The target is a RES domain-containing protein from Desulfobacterales.

Target sequence: MEIASYRIVKQRHVASAFDGEGARRNGGRWNSSGIPLVYTSESLALCCLEIFVHLPSYKLLQEYVYIVVQFDSDLVTDAEISKGWDSRPVSRSSQSIGNQWVRDGKSPVLKVPSVIIPDGSNYLLNVGHPDFSKIRIGEPMPMSFDPRLLKG

Starting binder sequence: RKKMKKLTLDEFYDKLIEIFLDSGGPDIDYALKQLAKKVGATEEEQDELVEAFEESQEAAVEYFNKLIEQ

Here is the predicted structure of the unmutated complex.
Amino acid sequence: MEIASYRIVKQRHVASAFDGEGARRNGGRWNSSGIPLVYTSESLALCCLEIFVHLPSYKLLQEYVYIVVQFDSDLVTDAEISKGWDSRPVSRSSQSIGNQWVRDGKSPVLKVPSVIIPDGSNYLLNVGHPDFSKIRIGEPMPMSFDPRLLKG
Amino acid sequence: RKKMKKLTLDEFYDKLIEIFLDSGGPDIDYALKQLAKKVGATEEEQDELVEAFEESQEAAVEYFNKLIEQ
């Protein structure tokens, strides 16, 4: 079965969108600093929701594009979720899940829950996995804005 | 503190979104803390930046710029 997932990046960073370096430098909810991987979301709307709520100038989003990735569901491992995965601050236990998944090389894709939408999922991509090449990376697409989102 | 020019609101948000997207999206608090960390902020100062952001984006920029000047 084919799965689609989404990544938003600045237009000028399209060439490096899937090298895993941003997550390696910064860490994230599912990985510690030092672990390369790429965060994608099952829903473009999930990504936009958090950004949109906090945006001081909606003109900034015009500098961004989205990229659709597609992969067979056979490439996906479902994460085993521990208590506190949705904590604030981000927990070491959720980071350990992504760290271990990358180290074990279990799959090129890990499915994790979304903190924003119940039953929503995000997909982590292991850029170093041998089967990463089976993930189809689409062309960058412009973000579309409803004019009402530009009010403020 | 590491040297960095004071940021306008748009520049602050631009850096914040970049980290936010690289760190898994829906955890803006994490992105705020990572941004503060880049200028040498303590864990307490990281928490204060998150609290300032909950007040307003302008408060967050003001607090962040104070961290740069210390």

All structures and binding effects here are computed, and none has been tested in the lab.

## Asp10 and Asp27

The binder's Asp10 only grazes the target, while its Asp27 forms a salt bridge with target Arg29. How does changing Asp10 to Thr and Asp27 to Asn affect complex formation? It is predicted to be essentially unaffected, so the starting design remains the running best. Thr10 meets target Leu60 and Asn27 meets target Arg88, perhaps offsetting the lost bridge.

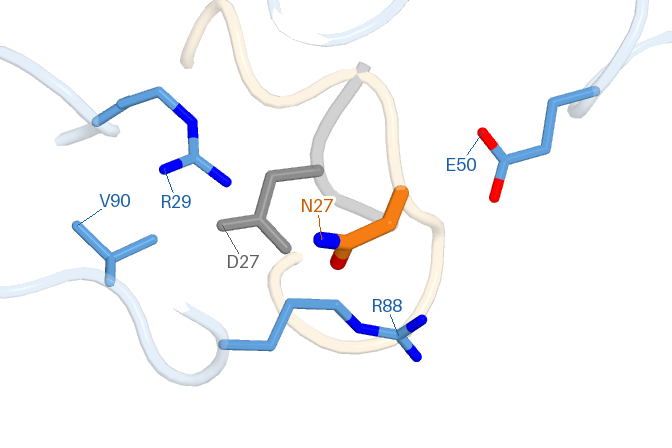
Asp27 to Asn, with the old side chain in gray, the new in orange, and target residues including Arg29 and Arg88 in blue. Only one of the repeated predictions is pictured each time, with dashes for its possible hydrogen bonds; the text counts only contacts that most of the models share.

## Tyr13 and Leu21

In the binder's first helix, Tyr13 rests against target His54 and Pro56, and Leu21 against target Ile8, Ile51 and Tyr64. Which way do Tyr13 to His and Leu21 to Ala shift affinity? Probably neither way, and neither is kept. His13 finds target Leu55 and Leu60, while Ala21 retains target Ile8 and gains a backbone hydrogen bond to target Arg7, which may compensate for its smaller size.

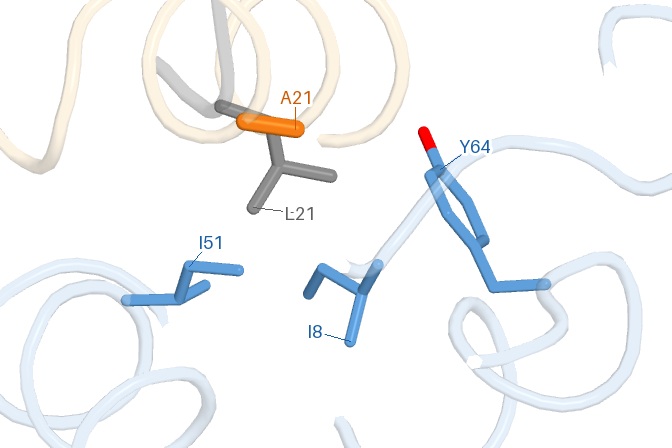
Leu21 to Ala beside target Ile8, Ile51 and Tyr64.

## Asp10 and Asp29

Binder Asp10 lies at the interface's edge, and Asp29, in the second helix, pairs with target Arg88. Do Asp10 to Glu and Asp29 to Tyr enhance affinity? No, predicted affinity is comparable, and both are dropped. Glu10 stays peripheral and Tyr29 finds no steady partner, suggesting that this salt bridge is dispensable.

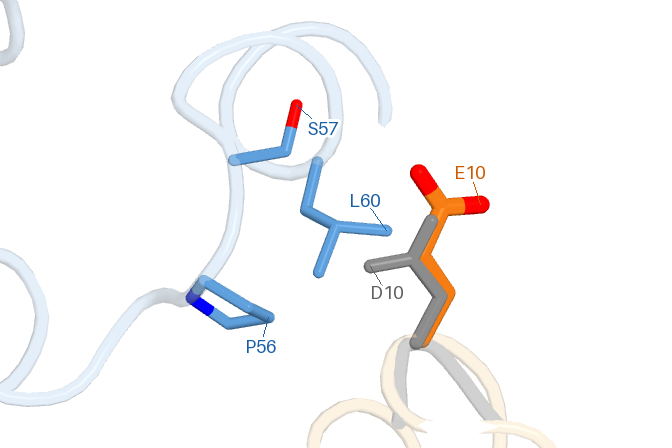
Asp10 to Glu near target Pro56, Ser57 and Leu60.

## Gly24 and Phe53

The binder's loop residue Gly24 brushes target Tyr39, while its Phe53 has no steady target contact. Is a variant with Gly24 to Ile and Phe53 to Leu better, worse or tied? Worse, by prediction, and it cannot be placed reliably on the target. A branched side chain may crowd the loop or forbid a bend that glycine allows.

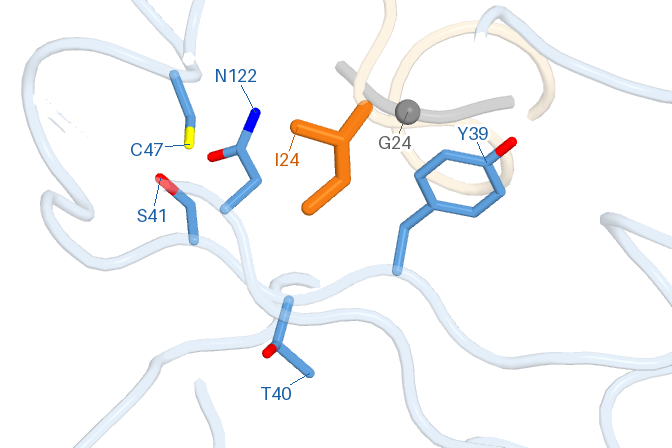
Gly24 to Ile near target Tyr39, Cys47 and Asn122.

## Asp27 and Tyr30

Binder Asp27 pairs with target Arg29. Binder Tyr30 hydrogen bonds to the backbone of target Asn26 and lies against target Gly27, Gly28 and Val90. What is the net effect of Asp27 to Tyr and Tyr30 to Met? A predicted loss in binding, with no dependable pose. Methionine lacks tyrosine's flat ring and hydroxyl, though bulk at 27 could also be responsible.

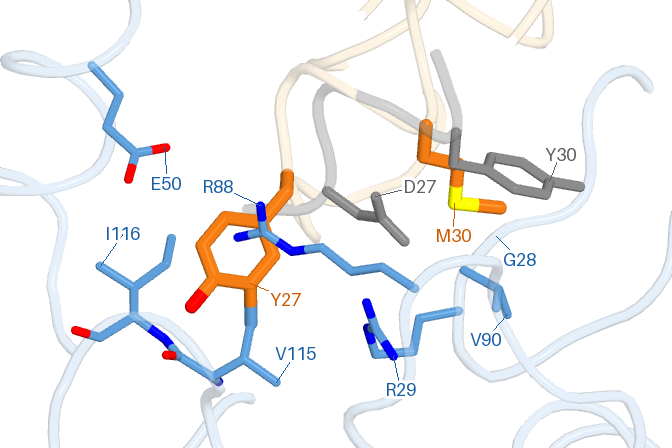
Asp27 to Tyr and Tyr30 to Met near target Gly28, Arg29 and Val90.

## Asp14 and Ile19

The binder's Asp14 bridges to target Lys10, close to the like charge of target Glu63, and its Ile19 leans on target Asn26. How do Asp14 to Asn and Ile19 to Ser affect complex formation? It is predicted to be disfavored, and the binder's placement becomes uncertain. Losing either the charge or the nonpolar contact could loosen the first helix's hold.

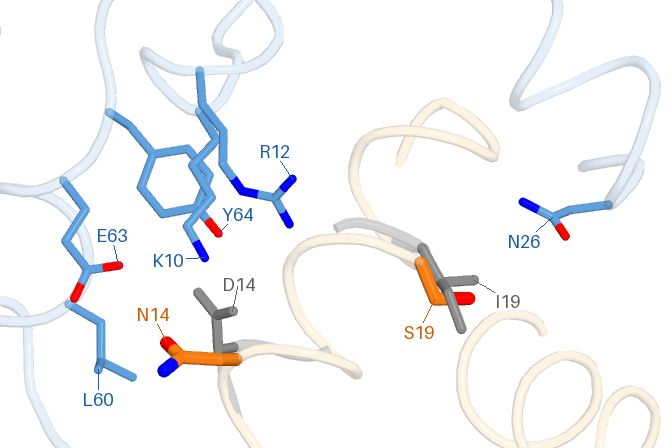
Asp14 to Asn and Ile19 to Ser near target Lys10, Glu63 and Asn26.

## Asp29 and Gln57

Binder Asp29 pairs with target Arg88, and Gln57, in the fourth helix, hydrogen bonds to the backbone of target His54. Where does affinity go with Asp29 to Tyr and Gln57 to Val? It likely stays level, so the starting design stands. Tyr29 lies against Arg88 and Val57 just skims His54, so neither polar interaction appears essential.

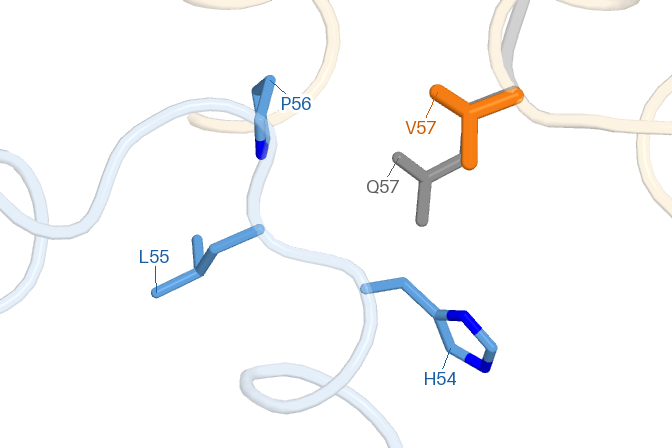
Gln57 to Val beside target His54, Leu55 and Pro56.

## Leu21 and Pro26

Binder Leu21 touches target Ile8, Ile51 and Tyr64, and the binder's loop residue Pro26 sits against target Val115 and Ile116. Do Leu21 to Val and Pro26 to Ala enhance affinity? Yes, predicted affinity is greatly enhanced, making this the running best. Val21 contacts target Ile8 and Val9, and the backbones of Val21 and Ala26 hydrogen bond to target Arg7 and His54, respectively. Removing proline frees a backbone NH and may let the loop settle, but the edits are not tested separately.

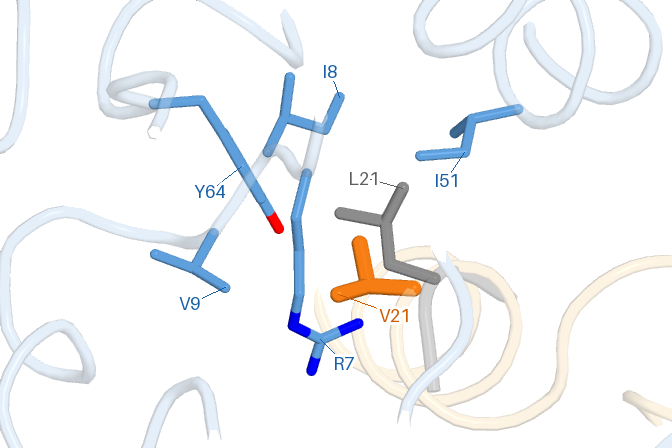
Leu21 to Val among target Arg7, Ile8, Val9 and Ile51.

## Glu18 and Ser23

Binder Glu18 now forms a salt bridge with target Arg12, and binder Ser23 hydrogen bonds to the backbone of target Gly27. Do Glu18 to Phe and Ser23 to Ala come out better, worse or tied? Far worse in the prediction, with no trustworthy pose. Neither new side chain can hydrogen bond, which probably leaves polar target groups unsatisfied.

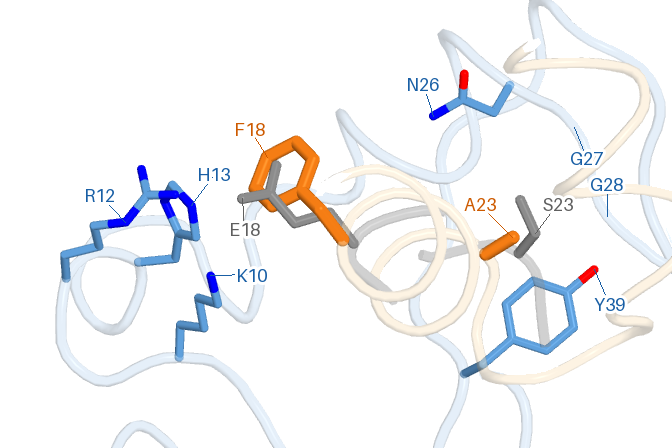
Glu18 to Phe and Ser23 to Ala near target Arg12, His13 and Gly27.

## Ala26 and Val61

Binder Ala26 engages target His54 through its backbone, while binder Val61 makes no steady target contact. What do Ala26 to Glu and Val61 to Leu do overall? They give a predicted gain in binding, and both are carried forward. Glu26 hydrogen bonds to target Ser114, Asn122 and the Val115 backbone, while Leu61 stays off the interface. That network plausibly outweighs repulsion from nearby target Glu50.

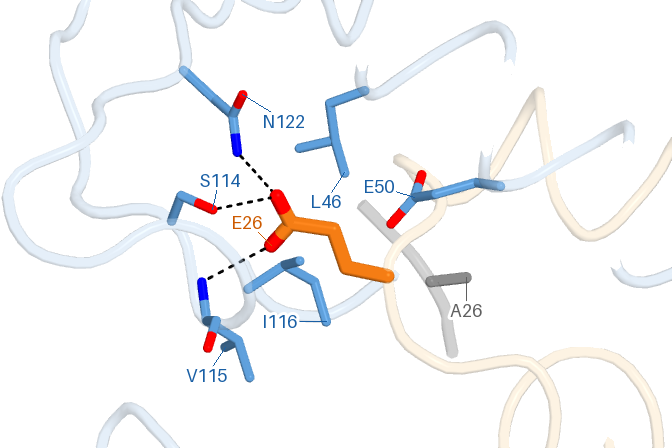
Ala26 to Glu near target Glu50, Ser114, Val115 and Asn122, with the old binder laid onto the new pose.

## Gln34 and Phe53

Binder Gln34 hydrogen bonds to the backbone of target Asn26, and binder Phe53 grazes target His54. How does complex formation respond to Gln34 to Met and Phe53 to Leu? It is predicted to change little, and neither is kept. Met34 gives up the hydrogen bond and Leu53 has no steady partner. Tolerance of Leu53 here points toward Ile24 as the problem in their earlier pairing.

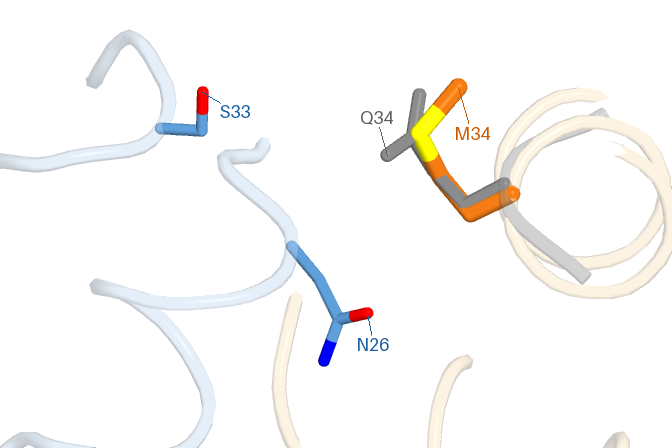
Gln34 to Met near target Asn26 and Ser33.

## Gly24 and Glu26

In the binder's loop, Gly24 brushes target Tyr39 and Glu26 bonds to target Ser114, Val115 and Asn122. Which way do Gly24 to Ala and Glu26 to Ala move affinity? Downward, with a large predicted drop. Ala24 presses against Tyr39, and Ala26 loses the hydrogen bond network. Since an earlier running best carried Ala26, the added methyl at 24 may well contribute.

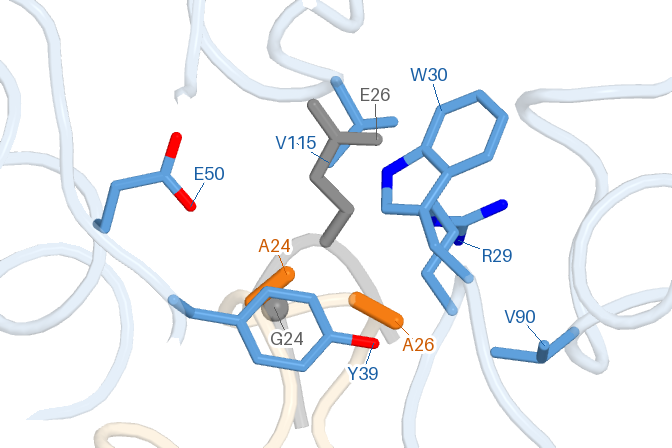
Gly24 to Ala and Glu26 to Ala near target Tyr39, Glu50 and Val115, with the old binder laid onto the new pose.

## Val21 and Ala59

Binder Val21 now contacts target Ile51, and binder Ala59 has no steady target partner. Do Val21 to Leu and Ala59 to Lys enhance affinity? Yes, the prediction improves, giving a new running best. Leu21 again reaches target Ile8, Ile51 and Tyr64. Lys59 stays off the interface, though binder Glu54 gains a bridge to target Arg88. Fuller nonpolar packing is a plausible cause, hinting that the earlier leap owed more to removing Pro26 than to Val21.

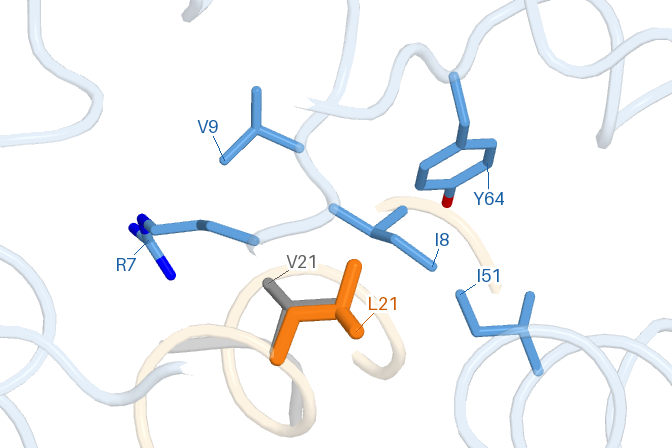
Val21 to Leu among target Ile8, Ile51 and Tyr64.

## Asp22 and Glu54

Binder Asp22 and Glu54 form salt bridges with target Arg7 and Arg88, respectively. Are Asp22 to Ser and Glu54 to Lys better, worse or a tie? A predicted tie, so the running best stands. Both bridges vanish, but Ser22 hydrogen bonds to target Asn26, perhaps recovering part of the loss.

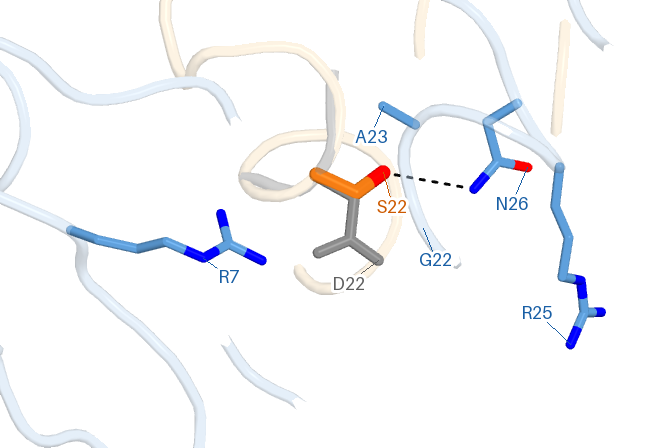
Asp22 to Ser near target Arg7, Gly22 and Asn26.

## Leu21 and Asp27

Binder Leu21 spans target Ile8, Ile51 and Tyr64, and binder Asp27 pairs with target Arg29. What is the net result of Leu21 to Met and Asp27 to Gln? A predicted loss in binding. Met21 retains only Ile51, and Gln27 touches target Arg29 and Arg88 without a salt bridge. Similar losses were tolerated earlier, so the contacts do not fully explain this.

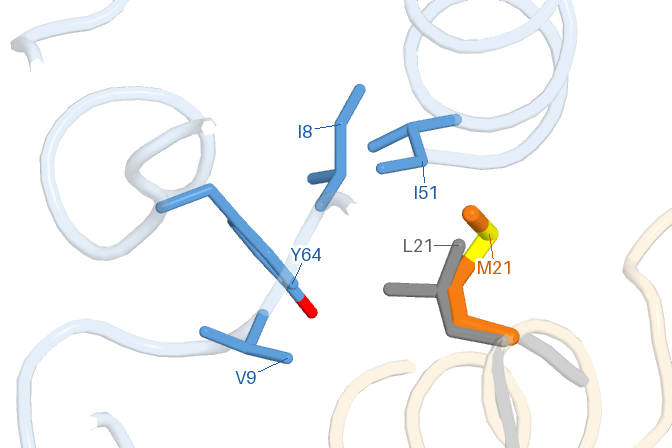
Leu21 to Met beside target Ile8, Ile51 and Tyr64.

## Glu26 and Tyr30

Binder Glu26 bonds to target Ser114, Val115 and Asn122, and binder Tyr30 to the backbone of target Asn26 and Gly28. What happens to complex formation with Glu26 to Asn and Tyr30 to Gln? It is predicted to be strongly disfavored, with no reliable pose. The shorter Asn26 may miss glutamate's partners, and Gln30 has no ring to lay against the target's glycines.

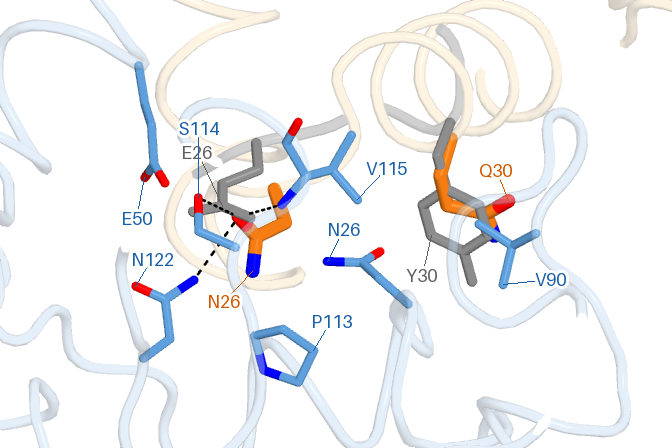
Glu26 to Asn and Tyr30 to Gln near target Asn26, Val90, Ser114 and Asn122.

## What this target wants

The best design overall differs from the start by Pro26 to Glu, Ala59 to Lys and Val61 to Leu, and is predicted to bind far better.

Final sequence: RKKMKKLTLDEFYDKLIEIFLDSGGEDIDYALKQLAKKVGATEEEQDELVEAFEESQEKALEYFNKLIEQ

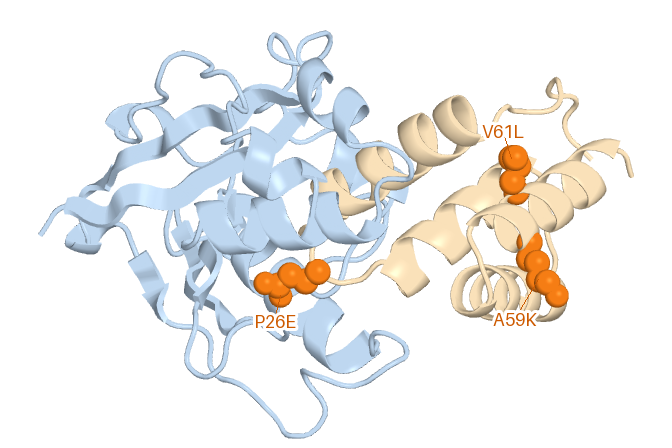
The whole final complex, with the target in pale blue, the binder in pale orange and the changed side chains as orange spheres.

The binder's first helix, the following loop and the second helix carry most of the modeled interface. The predictions favor glutamate at binder position 26, reaching target Ser114, Val115 and Asn122, and leucine at 21, against target Ile8, Ile51 and Tyr64. They also favor keeping the binder's small Gly24 and its aromatic Tyr30, which lies along the target's Asn26 to Gly28 stretch.

Binder positions 10, 29, 34, 53 and 57 look forgiving, as do several salt bridges. The predictions argue against enlarging Gly24 or replacing Tyr30, and against stripping the charge, hydroxyl or bulk from binder Asp14, Glu18, Ile19 and Ser23. Because every edit came in a pair, these cautions are inferences about individual positions.